# A helical minibinder against a DPANN response regulator

The binder covers a surface of this DPANN-group response regulator where a strand and its adjoining loop run between helices. A tryptophan and a tyrosine lie in the middle, with aliphatic, polar and acidic side chains around them. Nothing here is measured in the lab: the structures and the effect of each mutation are computed predictions.

Target sequence: MDEKGKILVAIVGSHVDTVTEISNYLETHGFKTVWAYLGNEAVPLCQSTHPDLIIMDVVMSGMGGFEVAKILPNQKFLFMTAMDELENKASTFRNSIGLIKKPIDFEELESKIKKHFKIPMKSIA

Starting binder, 87 residues: MSRAERRAAYVRRVFPEMLAAYDQLTPADRAELEEPIERFADAFARFRRSVGASLEERRRLRDEAARLYREYLARQREVLRRRGLPA

Structure prediction before any mutation:
């Protein structure tokens, strides 16, 4: 089977288990993933791999997620954070598709991703 | 700076939320968490050094670091609970 058409998602987060859980969930659901844990590492990763979507933790050591999104204006971001007050700021980014609150609800995550890529929500094969 | 303090400083720089509760503990209670922190820090460093390895090897190293992270959190909860602190 040709996997060339799989959607590539970069997952950038400050919690190792969160990145692993999101990656495993998405790969089980037909996506490919790449991973980073620092904003300054995320920039070259995303420049070299050209992910179709970047799931990005807003609050990280050093370069935060909003700073990464400014550096990569032509790449699409879904932000994640535990902080309610950042939702309005996330919406000011033209390359943002939204924000999801931590702890991650994986049904909500999958729904936002499928809506963005216009993937049918039905479960029938 | 001691080895344990260097490991904690490294973890705090990269994963600050991991040490939020740890920073509220006494030195004696912190000492119980030094081995779990060191195990995690070493595993994560192995993952970061694996740039260029196969995706399968990098995933294995990532997953080992994640396992040790969860073991640290479980150990931290036990220490906090023993002291009557919010876990």
């Amino acid at each position: 089977m040709d996997e060339k058409g799989k959607i590539l998602v970069a997952i950038v987060g400050s919690h190792v288990d969160t990145v692993t859980e999101i990656s495993n969930y998405l790969e089980t659901h037909g996506f490919k993933t790449v991973w980073a844990y620092l904003g300054n590492e995320a920039v070259p990763l995303c420049q070299s791999t050209h992910p179709d979507l970047i799931i990005m933790d807003v609050v990280m050591s050093g370069m935060g997620g909003f700073e990464v999104a400014k550096i990569l204006p032509n790449q699409k971001f879904l932000f994640m954070t535990a902080m309610d007050e950042l939702e309005n700021k996330a919406s000011t980014f033209r390359n943002s598709i939204g924000l999801i609150k931590k702890p991650i609800d994986f049904e909500e995550l999958e729904s936002k991703i499928k809506k963005h890529f216009k993937i049918p929500m039905k479960s029938i094969a | 700076m001691s080895r344990a303090e260097r490991r904690a400083a490294y973890v705090r720089r990269v994963f600050p939320e991991m040490l939020a509760a740890y920073d509220q503990l006494t030195p004696a209670d912190r000492a119980e968490l030094e081995e779990p922190i060191e195990r995690f820090a070493d595993a994560f460093a192995r993952f970061r050094r694996s740039v260029g390895a196969s995706l399968e090897e990098r995933r294995r190293l990532r997953d080992e670091a994640a396992r040790l992270y969860r073991e640290y959190l479980a150990r931290q909860r036990e220490v906090l609970r023993r002291r009557g602190l919010p876990a």

Binder helix 4 lies across target W35 and reaches target D17, T20, S23, N24 and E27. Helix 3 brings phenylalanines to target V16, W35 and Y37, and an arginine to target E41. The turn between helices 1 and 2 meets the target around H15 and L38. Each mutant is made from the working design, the best so far, and compared with it. Mutations are always in the binder.

## The aromatic patch and helix 4

The first mutant combines F15→M and R58→N. F15, in the loop after helix 1, rests against target S14, V16 and Y37, while R58 on helix 4 only grazes target W35. The pair scores below the starting design and is dropped. No reliable bound arrangement emerges. Methionine may fill the ring's place poorly, but either mutation could be responsible.

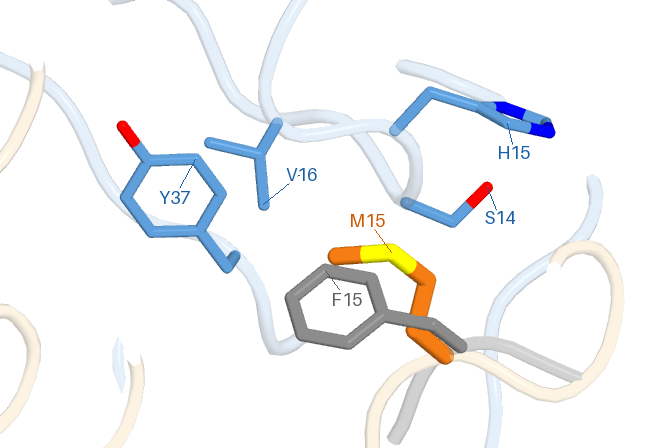
F15→M laid onto the earlier design's pose, with the old side chain gray, the new one orange, and target S14, H15, V16 and Y37 blue. Only one of the repeated predictions is pictured each time, with dashes for its possible hydrogen bonds; some don't hold up in repeat predictions, and the text doesn't count them.

Next come A21→L and R59→E. A21 on helix 2 has no lasting contact with the target, whereas R59 on helix 4 forms a salt bridge with target E27 and leans on W35. Predicted affinity falls sharply, and the binder cannot be placed with confidence. The charge reversal is the likelier cause, since it would set a carboxylate opposite another.

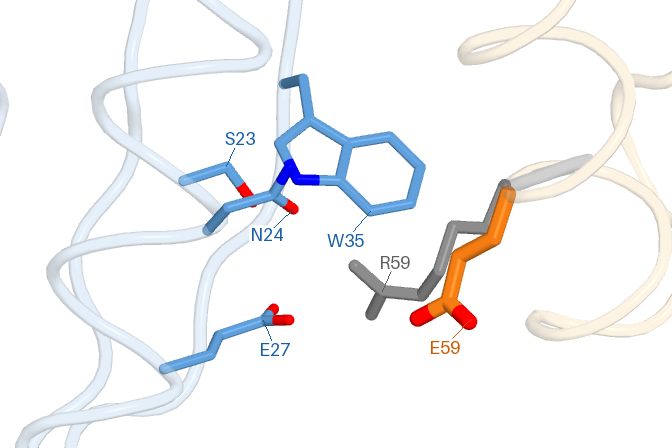
R59→E laid onto the earlier design's pose, beside target S23, N24, E27 and W35.

D63→G removes a helix 4 side chain that just brushes target T20. The mutant ranks far lower, and its position on the target is uncertain. So slight a contact does not explain the loss. Glycine's flexible backbone may destabilize the helix that carries much of the interface.

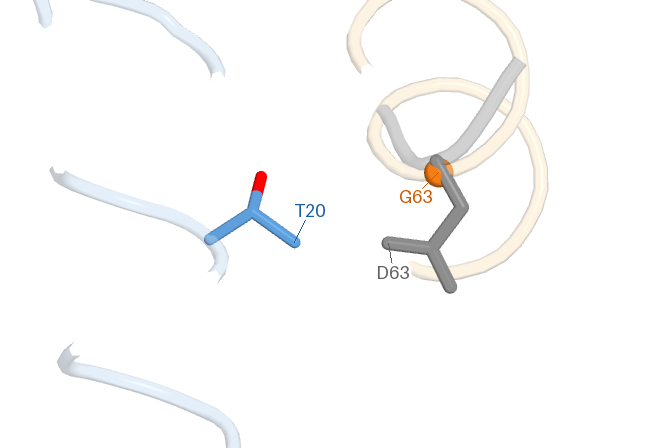
D63→G beside target T20.

R62→M replaces a helix 4 arginine that hydrogen-bonds to target S23 and N24 and lies against W35. It is predicted to impair binding severely, leaving no dependable model of the complex. Methionine can mimic arginine's aliphatic stem but has no hydrogen-bond donor, which suggests that this site needs a polar interaction as well as packing.

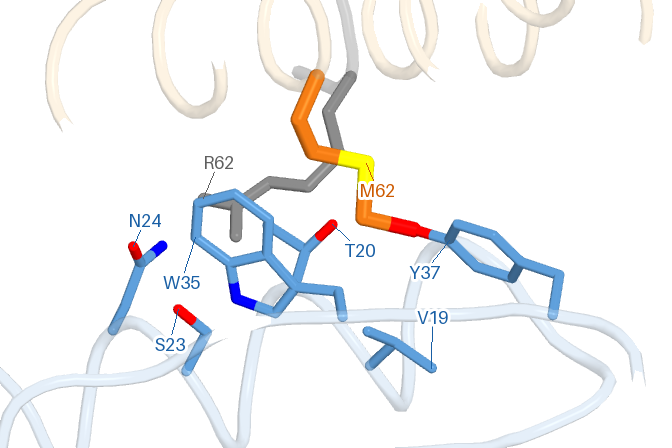
R62→M among target V19, T20, S23, N24, W35 and Y37.

R59→M makes the same exchange a turn earlier, at the arginine that pairs with target E27 and touches W35. This mutant scores far below the starting design, which remains the working design. Its docking is unresolved. Methionine introduces no repelling charge, so simply losing arginine's charged head, and with it the salt bridge, appears to be costly.

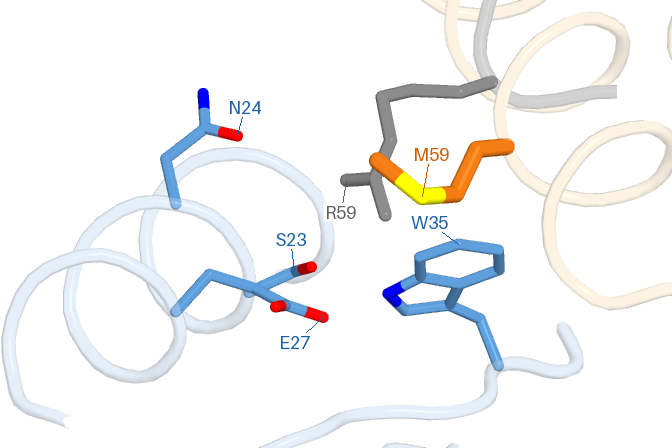
R59→M with target S23, N24, E27 and W35.

## The end of helix 1

V14→L and V51→I each add a carbon to a valine. V14 closes helix 1 and touches target L38, while V51, in the loop between helices 3 and 4, makes no persistent contact. Predicted affinity rises, and both mutations enter the working design. L14 still meets target L38, and its backbone now hydrogen-bonds to target S61; I51 has no regular partner. The contacts point to a better seating of helix 1, although the two mutations are not tested apart.

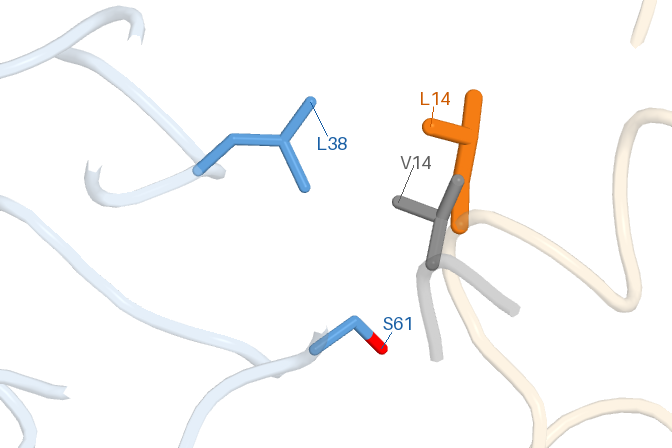
V14→L with target L38 and S61.

L14→R and F15→P change adjacent residues: the leucine that meets target L38 and S61, and the ring lying on target S14, V16 and Y37. The mutant ranks far below the working design and has no trustworthy placement. Arginine brings charge to a nonpolar contact, while proline removes the aromatic ring and restricts the loop's backbone. Either might be enough to cause the loss.

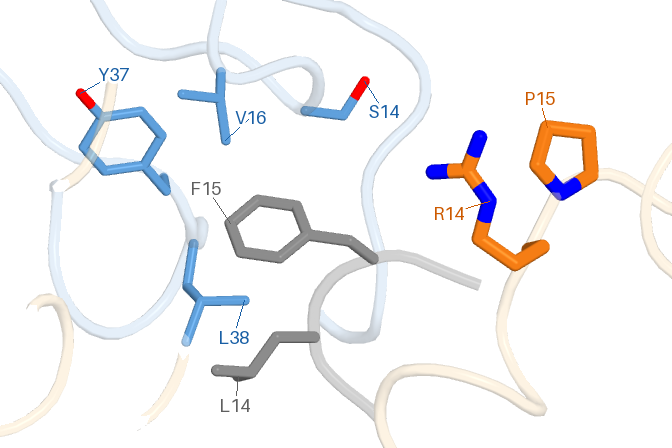
L14→R and F15→P laid onto the earlier design's pose, near target S14, V16, Y37 and L38.

L14→N alone swaps the leucine beside target L38 for a polar residue of similar size. Predicted affinity falls steeply, so leucine stays. N14 still reaches target L38, but the backbone hydrogen bond to target S61 is gone. Valine lacks that bond too, so the explanation may lie more in asparagine being a poor partner for a leucine and a weak helix former.

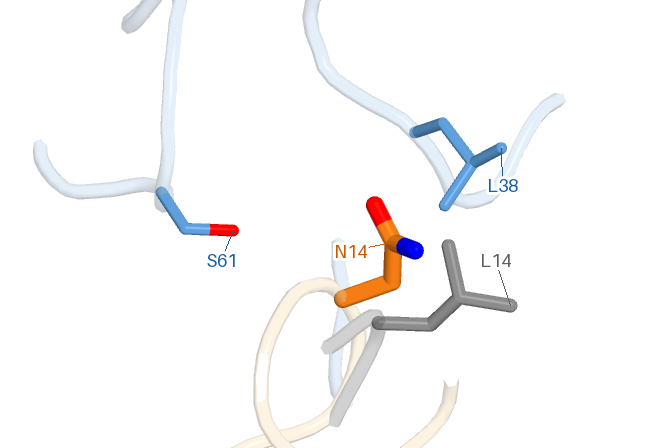
L14→N with target L38 and S61.

## Around target Y37 and H15

A65→M lengthens a helix 4 residue that has no stable contact with the target. It is predicted to improve binding and is carried forward. M65 reaches target Y37, and binder F44 and R48 both pick up target L38, although binder E17 loses its hydrogen bond to target H15. The flexible, nonpolar side chain probably fills space beside the tyrosine that alanine leaves empty.

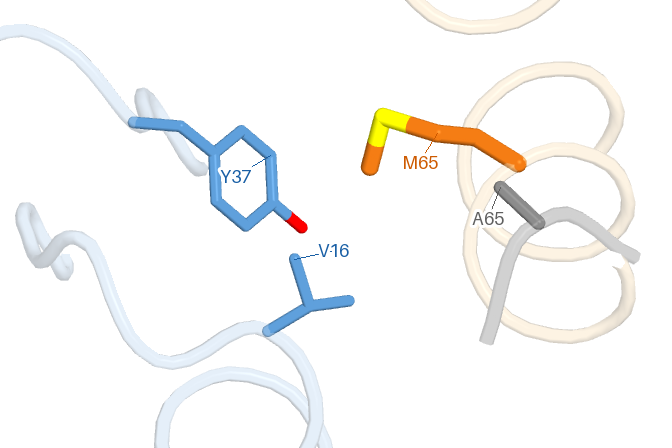
A65→M near target V16 and Y37.

F44→P and F47→L replace two rings on helix 3. F44 lies against target Y37 and L38, and F47 spans target W35 and Y37. The result scores far below the working design. P44 makes no lasting contact, and L47 keeps only Y37. Binder M65 gains target V16, but E17 and R48 lose their packing against target H15 and L38, respectively. Reduced cover of the aromatic patch and a proline within a helix are both plausible causes.

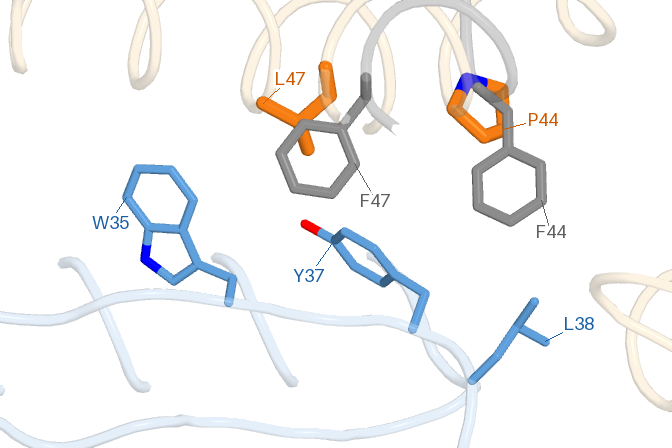
F44→P and F47→L with target W35, Y37 and L38.

E17→T shortens a helix 2 residue that touches target H15, and L73→K adds charge at a helix 4 position with no regular target partner. Predicted affinity is about unchanged, and neither is kept. T17 hydrogen-bonds to target H15 and the L14 backbone bonds to target S61, while binder R70 loses its packing and salt bridge with target D17. These gains and losses may offset each other.

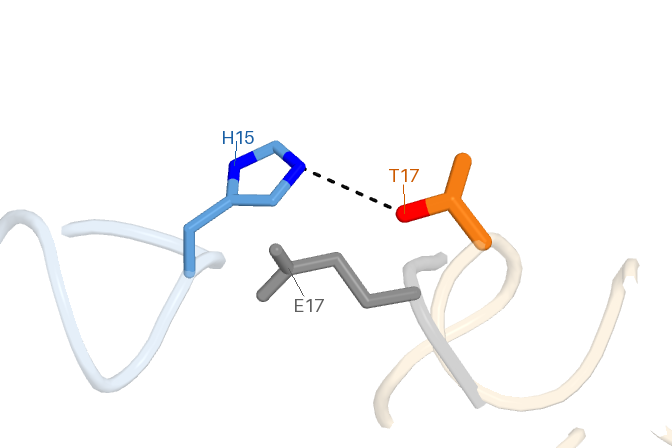
E17→T beside target H15.

## Helix 4 over target W35

R59→E now appears on its own, reversing the charge of the residue that bridges to target E27 and rests on W35. The mutant ranks far lower. E59 still lies against the tryptophan, but the salt bridge is gone, and binder R70 loses its packing against target D17. Together with the methionine result, this argues that position 59 needs a positive charge facing target E27.

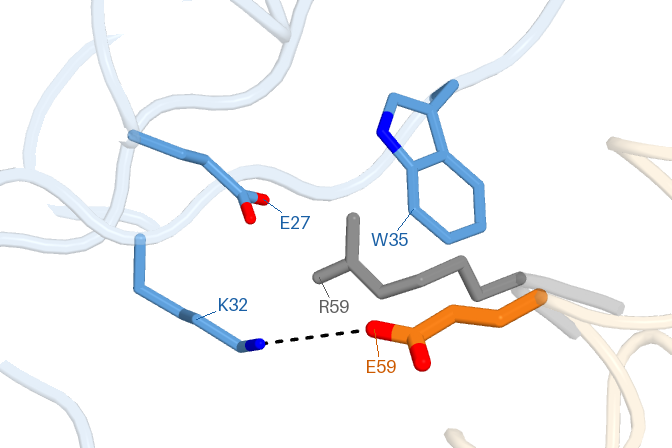
R59→E with target E27, K32 and W35.

R62→L puts a branched hydrocarbon where arginine, in the current working design, hydrogen-bonds to target S23 and contacts W35. Predicted affinity falls a long way, and no convincing complex is modelled. Leucine suits a helix well, so the likelier problem, as with methionine, is a side chain that cannot donate a hydrogen bond.

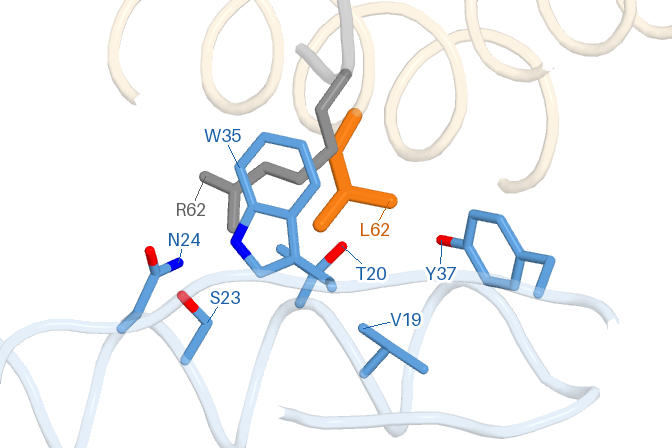
R62→L among target V19, T20, S23, N24, W35 and Y37.

R58→H and R62→H exchange arginines on successive turns of helix 4. R58 only skims target W35 and L45, while R62 engages target S23 and W35. The double mutant scores above the working design and takes its place. H58 lies against target V34 and W35 and hydrogen-bonds to the W35 backbone. H62 touches both target W35 and Y37, trading the bond to S23 for one to Y37.

Nearby contacts shift too. Binder I51 reaches target E41, and R59 comes against target K32 despite their like charges. Binder L14 and F44 let go of target L38, and L55 leaves target W35. Histidine offers a compact ring that can both pack and hydrogen-bond, which probably suits this aromatic patch, but the gain cannot be assigned to either mutation alone.

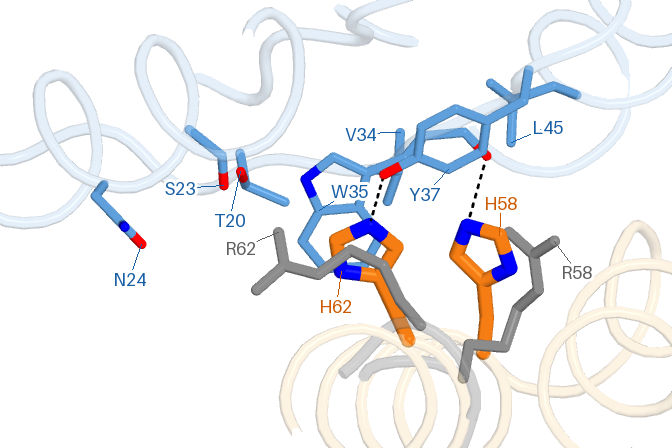
R58→H and R62→H with target T20, S23, N24, V34, W35, Y37 and L45.

## Helix 3 and the periphery

F44→I and R48→L alter helix 3, where F44 touches target Y37, and R48 lies along target L38 and forms a salt bridge with E41. The pair is predicted to impair binding greatly, and the bound arrangement becomes uncertain. Losing the salt bridge is a reasonable explanation, though β-branched isoleucine may also fit poorly in the helix or against the tyrosine.

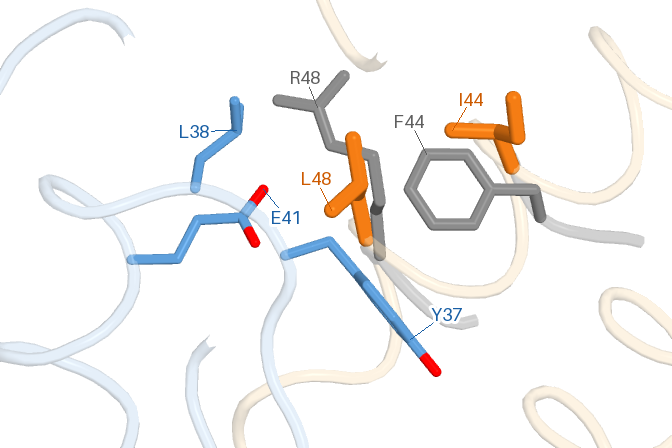
F44→I and R48→L near target Y37, L38 and E41.

E34→A on helix 3 comes with A87→P at the C terminus, and neither original residue holds a contact with the target. The mutant ranks about level with the working design and is not adopted. Both new residues stay off the interface, which probably accounts for the indifference, although binder E17 regains its hydrogen bond to target H15.

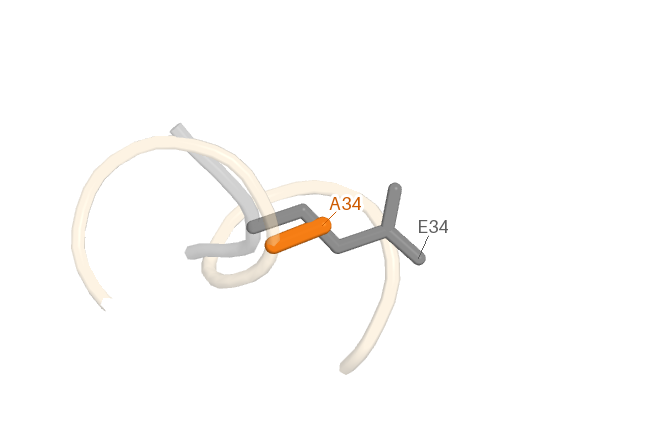
E34→A, with no target residue near enough to draw.

F44→M changes the ring against target Y37, and Q76→E changes a helix 4 residue outside the interface. Predicted affinity hardly moves, and the working design stands. M44 keeps the tyrosine contact, while E76 finds no partner. Binder L14 and M65 gain target L38 and V16, respectively, as E17 and R48 lose their packing on target H15 and L38. A flexible hydrophobe seems able to stand in for the ring at position 44.

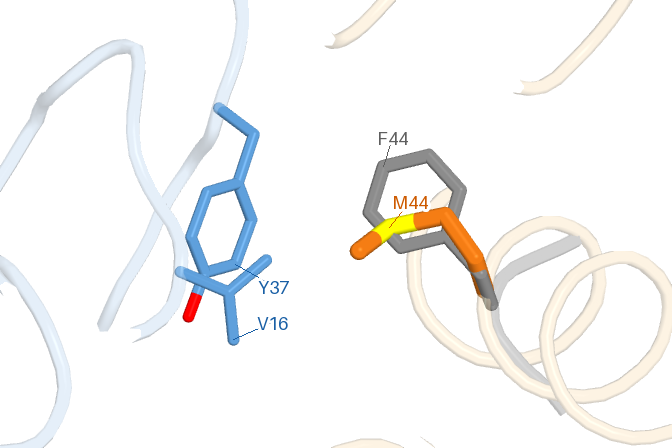
F44→M with target V16 and Y37.

Q76→E by itself adds a negative charge where glutamine makes no sustained target contact. It scores about the same and is not retained. E76 remains clear of the target. Elsewhere, binder L55 picks up target T49, and R59 loses its contact with target K32 and a hydrogen bond to the target T33 backbone. The neutral result suggests that E76 hides no large effect of M44 in the preceding pair.

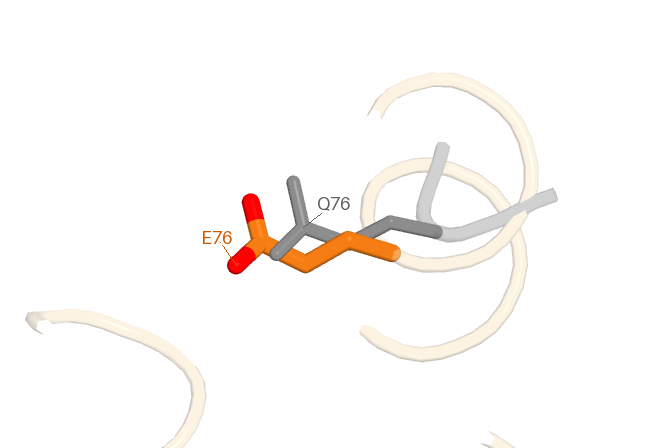
Q76→E, with no target residue within drawing range.

A45→E places an acid on helix 3, at an alanine with no consistent target contact. The ranking is essentially unchanged, and alanine is kept. E45 does not engage the target either, so this position presumably faces solvent despite lying next to binder F44.

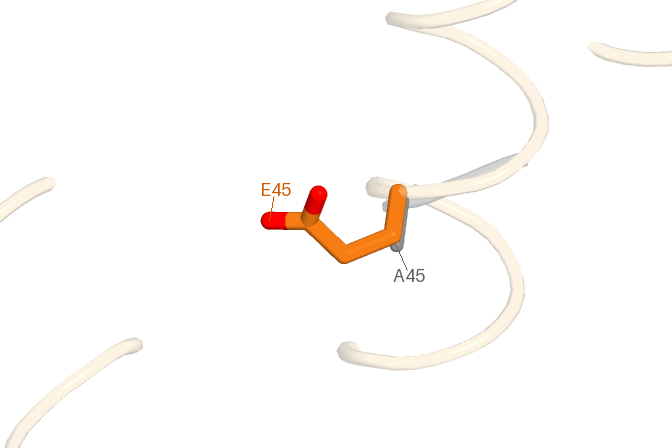
A45→E, with no target residue close enough to show.

## The whole interface

The best design of the run carries V14→L, V51→I, R58→H, R62→H and A65→M. It ranks far higher than the starting design, and its interface is predicted with confidence.

Final binder: MSRAERRAAYVRRLFPEMLAAYDQLTPADRAELEEPIERFADAFARFRRSIGASLEEHRRLHDEMARLYREYLARQREVLRRRGLPA

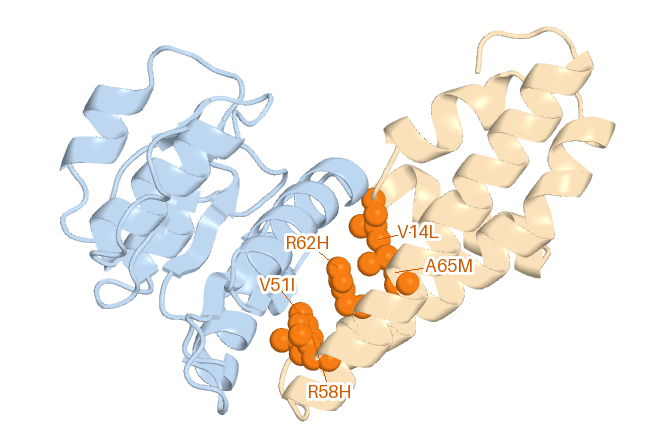
The final complex, with the target pale blue, the binder pale orange, and side chains that differ from the start as orange spheres.

The predictions favor a binder that surrounds target W35 and Y37. Binder F47 spans both, while F15, F44 and M65 gather around the tyrosine. Methionine is favored over alanine at 65, and appears about as good as phenylalanine at 44. Histidines at 58 and 62, taken together, combine ring packing with hydrogen bonds to the same patch.

Around that center, they favor positive charge opposite the target's glutamates: clearly R59 against target E27, and less certainly R48 against target E41. The edges are largely nonpolar or aromatic, with I51 against target E41, P44 and L45, and Y69 covering target V16 and hydrogen-bonding to D17. Leucine is much preferred to asparagine at binder position 14, even though its contact with target L38 does not persist in the final model.

The changes to avoid in the binder are an acid or a neutral hydrophobe at 59, a purely nonpolar side chain at 62, and glycine at 63. Prolines at 15 and 44 are also suspect, though each is seen only alongside another mutation. The substitutions tried at binder positions 17, 34, 45, 73, 76 and 87 make little difference to predicted affinity.